Researcher: The target is a plasmid stabilization protein from Alphaproteobacteria.

Target sequence: MAARQSKAQKETVSRVMHEFKHGELERGHGGKVKNPKQAIAIALSEAGASNQQSPKKNREKLKETKRKERTGRTAQARKEGGGGSTREELYRQAQKAQIPGRSRMDKAALQKALREHHS

Starting minibinder: SDDEMDLMIEEAMIDVIEERLKDAYKNGSKKTKKKAKKLMKKVKKLKKAGGGHYEEVIDILVEASQLNA

Here is the predicted structure of the unmutated complex.
């Protein structure tokens, strides 16, 4: 196996474990991964280092992961649209808190209003 | 704490490594068994060192996970 492939795999594993350590790693249904062995299994799968798949499928998975990592440099914006601190999620929190004017607030305004409401 | 989390993750990775190396040693080719034994020795040294080897453990994890490929 080429040393270049191992380096790419190490980088992916390191990223996934970093995300796990900081509470940023989620399963496909939005639940946070709390079990370190589950996080390791995810990391190996994304890195194309699974012993449960053929070498061909492993290489294809690594290519997919690296493509997502390049576009995932903006994953904060995409994750903001699909999960945690998005405008939509902040709006639902503001709705529960009955914050007036919430329909006209952007993400930053909602964050500010929620901080002031909680203090 | 960050230190506690790092040690927990490192231990979990070592557990996965040992599981994969045991399988590779039992079921692998002569070449694979030799590689597995070498990696087992590295893991033994890391466990005796008591932790703080996060990046080296990741390197070994990737190597061990591919022995049966």
């Amino acid at each position: 196996m080429a040393a270049r492939q191992s380096k790419a795999q190490k980088e992916t594993v390191s990223r996934v474990m970093h995300e796990f350590k900081h509470g940023e790693l989620e399963r496909g249904h939005g639940g946070k991964v709390k079990n370190p062995k589950q996080a390791i299994a995810i990391a190996l799968s994304e890195a194309g280092a699974s012993n449960q798949q053929s070498p061909k499928k492993n290489r294809e998975k690594l290519k997919e992961t690296k493509r997502k990592e390049r576009t995932g440099r903006t994953a904060q914006a995409r994750k903001e649209g699909g999960g945690g601190s998005t405008r939509e999620e902040l709006y639902r929190q503001a709705q529960k808190a009955q914050i007036p004017g919430r329909s006209r607030m952007d993400k930053a305004a909602l964050q500010k209003a929620l901080r002031e409401h909680h203090s | 704490s960050d230190d506690e989390m790092d040690l927990m993750i490192e231990e979990a990775m070592i557990d996965v490594i040992e599981e994969r190396l045991k399988d590779a040693y039992k079921n692998g080719s002569k070449k694979t068994k030799k590689k597995a034994k070498k990696l087992m020795k590295k893991v033994k040294k890391l466990k005796k060192a008591g932790g703080g080897h996060y990046e080296e453990v990741i390197d070994i994890l990737v190597e061990a996970s591919q022995l049966n490929a």

All structures and binding effects here are computed predictions, not measurements.

What do I9V, A12L and V16A do to the binder?

Modeller: Predicted binding is greatly reduced. The original helix 1 residues cover target Phe20, Lys21, Pro36, Lys37 and Ile40. The variant has no reliable placement, so I can only infer that shrinking two side chains while enlarging another spoils the fit.

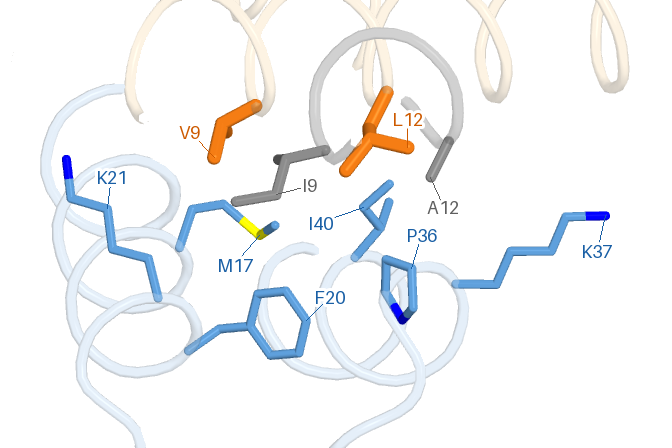
I9V and A12L near target Phe20, Lys21 and Pro36, with old side chains gray, new ones orange and target residues blue. These views use one predicted model apiece and draw its polar contacts as dashes; the text follows the consensus of the predictions, so the two can differ.

Researcher: What about M5Q with L61H?

Modeller: They reduce predicted binding. Gln5 keeps methionine's contact with target Lys21. In helix 3, Leu61 meets target Ile40 and Leu44, whereas histidine keeps only Leu44, and the binder shifts. A polar ring may suit this hydrophobic patch poorly.

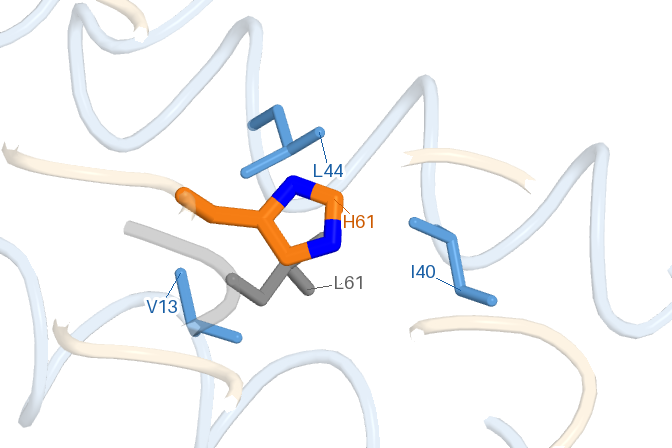
L61H beside target Val13, Ile40 and Leu44.

Researcher: And R20H, in helix 1?

Modeller: Predicted binding is essentially unchanged. Arg20 rests against target Asn51, while histidine only grazes Asn51 and Leu44, suggesting the arginine contact contributes little.

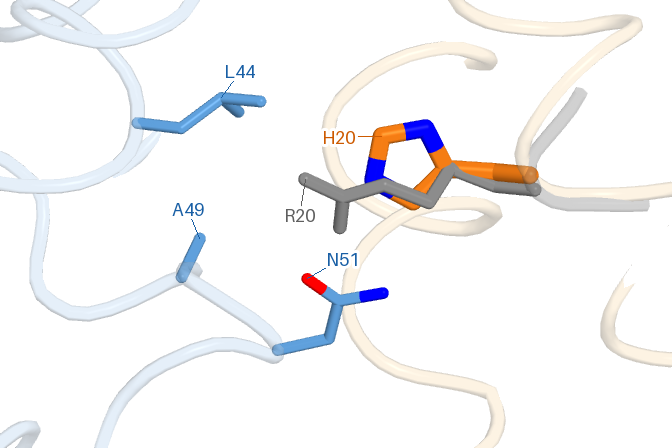
R20H near target Leu44, Ala49 and Asn51.

Researcher: How do I9L and V62I fare?

Modeller: Predicted binding is improved, and this becomes the working design. Leu9 keeps target Phe20 and Lys21 and adds Met17. Ile62 extends valine's contact with target Gln9 to Lys10 and Val13, and binder Glu55 gains a salt bridge to that lysine. Different branching and an extra carbon probably fill the interface better, though neither substitution is isolated.

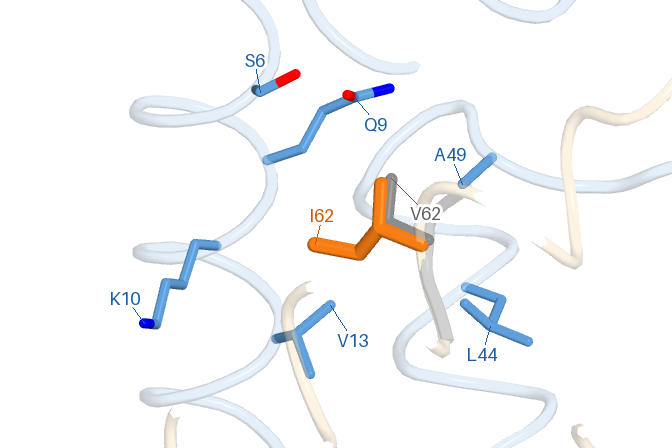
V62I near target Gln9, Lys10 and Val13, with the old binder overlaid on the new pose.

Researcher: What happens with M8D, M13L and L61Y?

Modeller: Predicted binding is sharply reduced, with no dependable model of the complex. Previously, binder Met8 touches target Pro36, while binder Met13 and Leu61 share target Ile40. Added charge or bulk could disrupt this nonpolar packing.

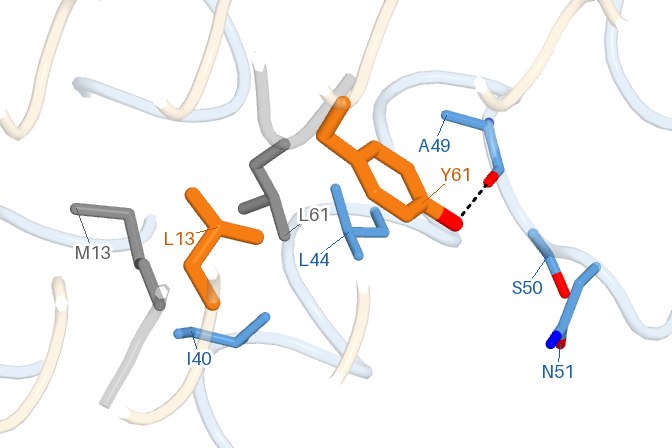
L61Y and M13L near target Ile40 and Leu44.

Researcher: And D2Y with D15W, both in helix 1?

Modeller: They leave predicted binding about the same. Asp2 lies against target Gly101 and Arg104, but tyrosine finds no lasting partner. Trp15 trades a salt bridge with target Lys37 for packing against it, which may compensate.

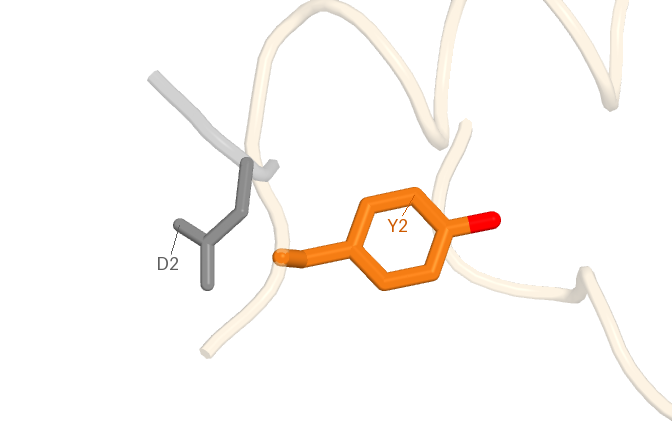
D2Y, with the old binder overlaid on the new pose and no target residue near enough to draw.

Researcher: What does M8F do?

Modeller: Predicted binding holds steady. Both side chains sit against target Pro36, so the aromatic ring apparently offers nothing beyond methionine's hydrophobic contact.

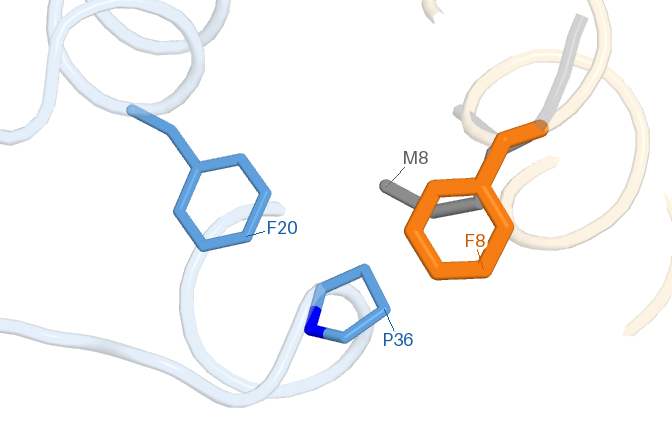
M8F beside target Phe20 and Pro36.

Researcher: How about V16M and Q66S?

Modeller: Predicted binding is effectively unchanged. Met16 meets target Lys37 and Ile40 as valine does. Near the end of helix 3, Ser66 loses glutamine's hydrogen bond to target Gln9 and contact with Ala49, suggesting these are dispensable here.

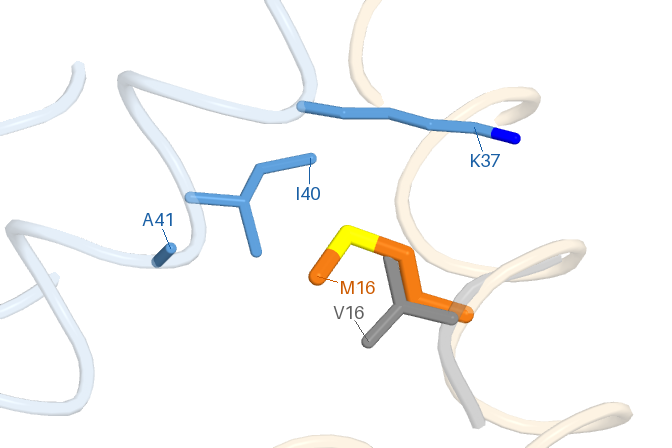
V16M beside target Lys37, Ile40 and Ala41.

Researcher: What comes of D2E, K35R and S65N?

Modeller: Together they improve predicted binding and join the working design. Glu2 leaves target Gly101 and Arg104 for a salt bridge with Lys21. Asn65 keeps target Leu44, packs against Asn51 and hydrogen-bonds to the Ala49 backbone, replacing serine's backbone bond to Asn51. Longer reach may help at both sites. Position 35, in helix 2, has no stable target contact before or after.

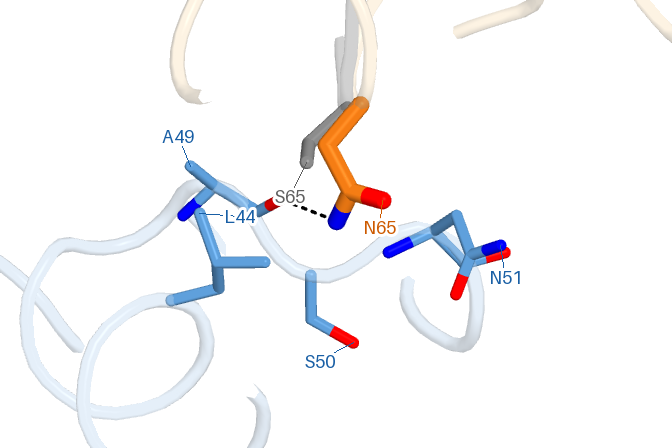
S65N among target Leu44, Ala49, Ser50 and Asn51.

Researcher: And the trial with L9I, I62V and N65S?

Modeller: Restoring these starting residues reduces predicted binding. Position 9 loses target Met17 and Pro36, position 62 trades target Val13 for Ser6, and Ser65 merely brushes target Ala49. This supports Leu9, Ile62 and Asn65 as a group in the binder.

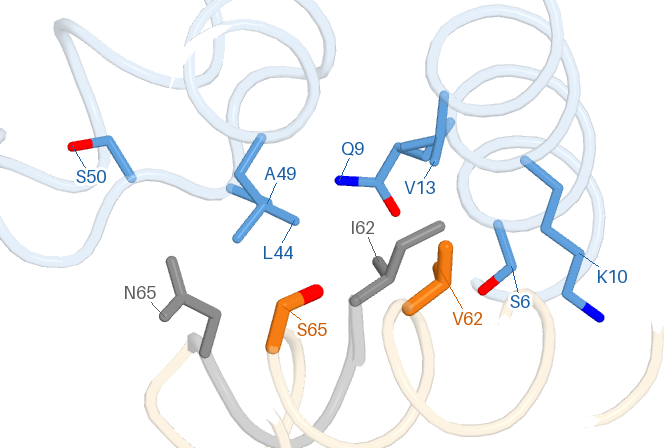
I62V and N65S near target Gln9, Val13, Leu44 and Ala49.

Researcher: What about L9F alone?

Modeller: Predicted binding is greatly reduced. Compared with leucine, phenylalanine gains target Ala39 and Ile40 but loses Lys21, and binder Glu55 loses its backbone hydrogen bond to target Lys10. The ring may be too bulky to let both helices seat well, despite touching more residues.

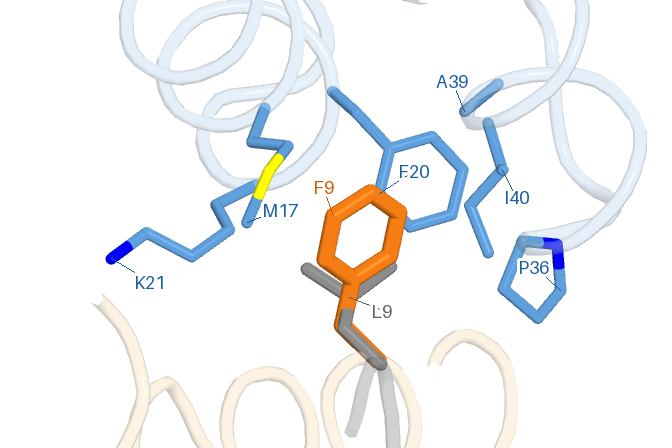
L9F among target Met17, Phe20, Lys21, Pro36 and Ile40.

Researcher: And Q66V alone?

Modeller: It improves predicted binding, so Val66 enters the working design. Both residues touch target Ala49, and the contacts do not explain the gain. A compact nonpolar side chain may better match alanine's methyl group.

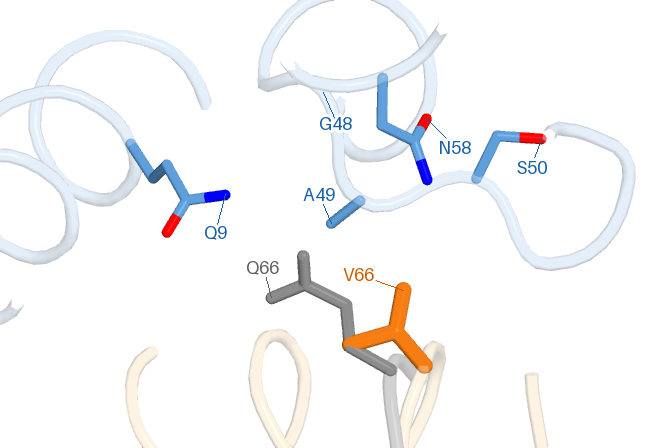
Q66V near target Gln9, Ala49 and Ser50.

Researcher: How do D59A, L61Q and V66T fare?

Modeller: This helix 3 combination strongly reduces predicted binding. Ala59 gives up aspartate's salt bridge with target Lys10. Gln61 still meets target Ile40 and Leu44, and Thr66 target Ala49, but both bring polar groups to nonpolar surfaces. Either effect could contribute.

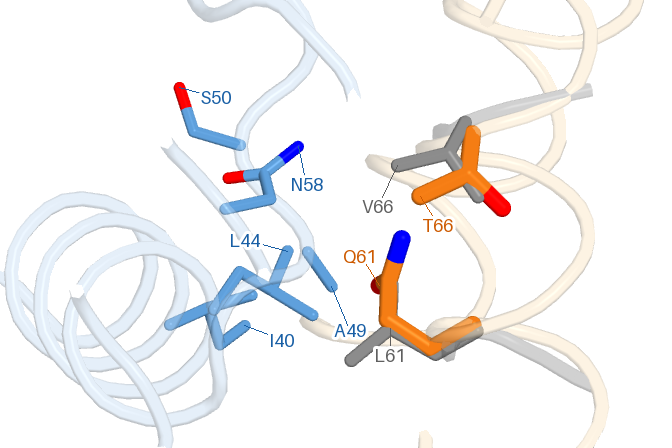
L61Q and V66T near target Ile40, Leu44 and Ala49.

Researcher: What about V16Q, R20H and I62Y?

Modeller: Predicted binding is greatly reduced, and the binder's placement becomes uncertain. R20H was tolerated earlier, so the likelier causes are polarity where Val16 meets target Lys37 and Ile40, or bulk where Ile62 meets target Gln9, Lys10 and Val13.

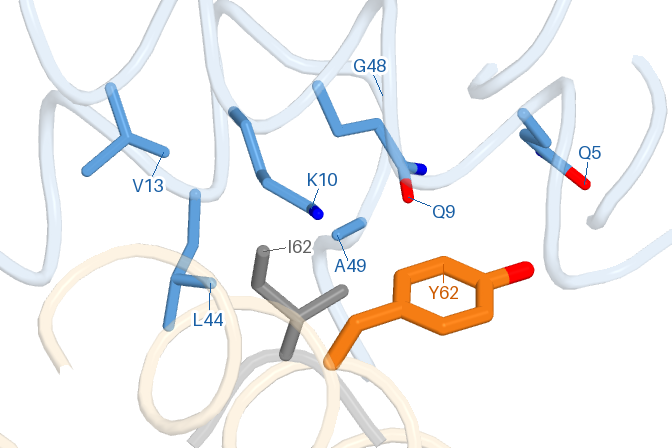
I62Y near target Gln9, Lys10 and Val13.

Researcher: What does D15E do?

Modeller: It leaves predicted binding practically unchanged. Either acid lies against target Lys37 and forms a salt bridge, so the flexible lysine seems to accommodate both lengths. Asp15 stays.

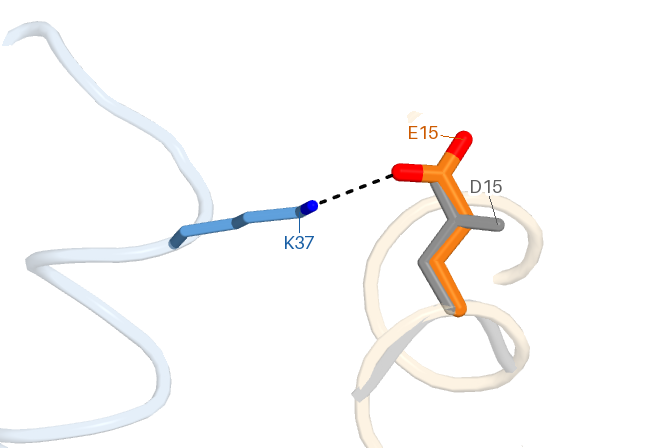
D15E beside target Lys37.

Researcher: And M5V with N65D?

Modeller: They reduce predicted binding substantially. The shorter Val5 keeps target Lys21 but loses Phe20. Asp65 touches target Ala49, yet loses the hydrogen bond to its backbone and the packing on Leu44 and Asn51. Unlike asparagine, aspartate's side chain cannot donate to a backbone carbonyl, which may explain part of the loss.

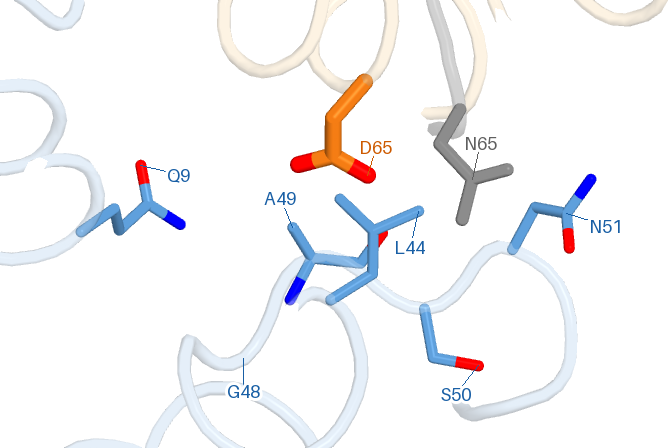
N65D among target Leu44, Ala49 and Asn51.

Researcher: What happens with E2Y, I58V and I62V?

Modeller: Predicted binding is reduced. Tyr2 forfeits the salt bridge to target Lys21, and Val62 retains only target Gln9. In the same helix, Val58 keeps target Val13 and adds Lys10, apparently without making up the difference.

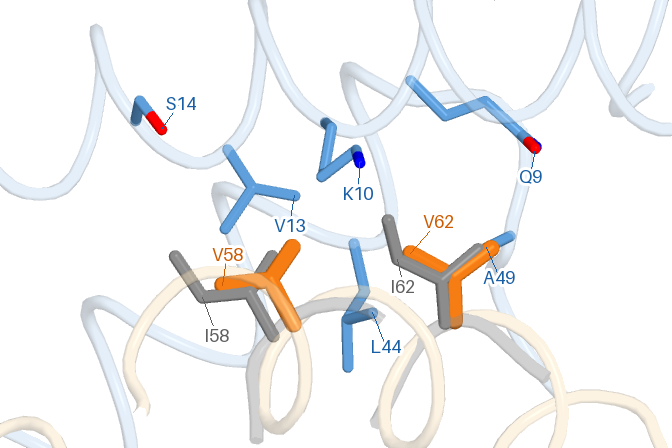
I62V and I58V near target Gln9, Lys10 and Val13.

Researcher: And E2Q with I62T?

Modeller: The pair reduces predicted binding. Neutral Gln2 only skims target Lys21 and His22, without the salt bridge. Thr62 leaves target Gln9, Lys10 and Val13 for Ala49. Lost charge and lost packing are both plausible causes.

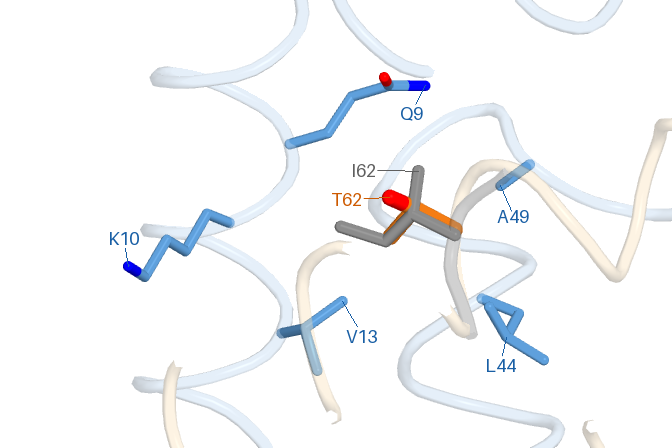
I62T near target Gln9, Lys10, Val13 and Ala49.

Researcher: Which design is best overall?

Modeller: The working design, carrying D2E, I9L, K35R, V62I, S65N and Q66V. Its predicted binding is greatly improved over the start, and its interface is modelled with confidence.

Final sequence: SEDEMDLMLEEAMIDVIEERLKDAYKNGSKKTKKRAKKLMKKVKKLKKAGGGHYEEVIDILIEANVLNA

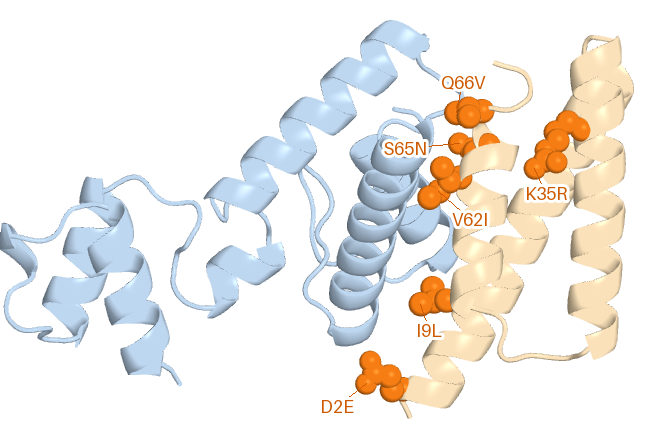
The final complex, with the target pale blue, the binder pale orange and side chains that differ from the start as orange spheres.

Researcher: What does this target want from a binder?

Modeller: The predictions favor a closely fitted hydrophobic face across helices 1 and 3. Binder Met5 and Leu9 cover the region around target Phe20, binder Met13, Val16 and Leu61 surround target Ile40, and binder Ile58 and Ile62 meet target Val13. At the target's Ala49 loop, they favor a hydrogen-bond donor at binder position 65 and a compact nonpolar residue at 66.

Acidic binder residues complement the target's lysines: positions 2 and 6 pair with Lys21, 55 and 59 with Lys10, and the more tolerant 15 with Lys37.

The predictions argue against phenylalanine at binder position 9. With less certainty, because the substitutions came in groups, they also disfavor polar residues at 16 or 61, smaller or aromatic residues at 62, and an acid at 65.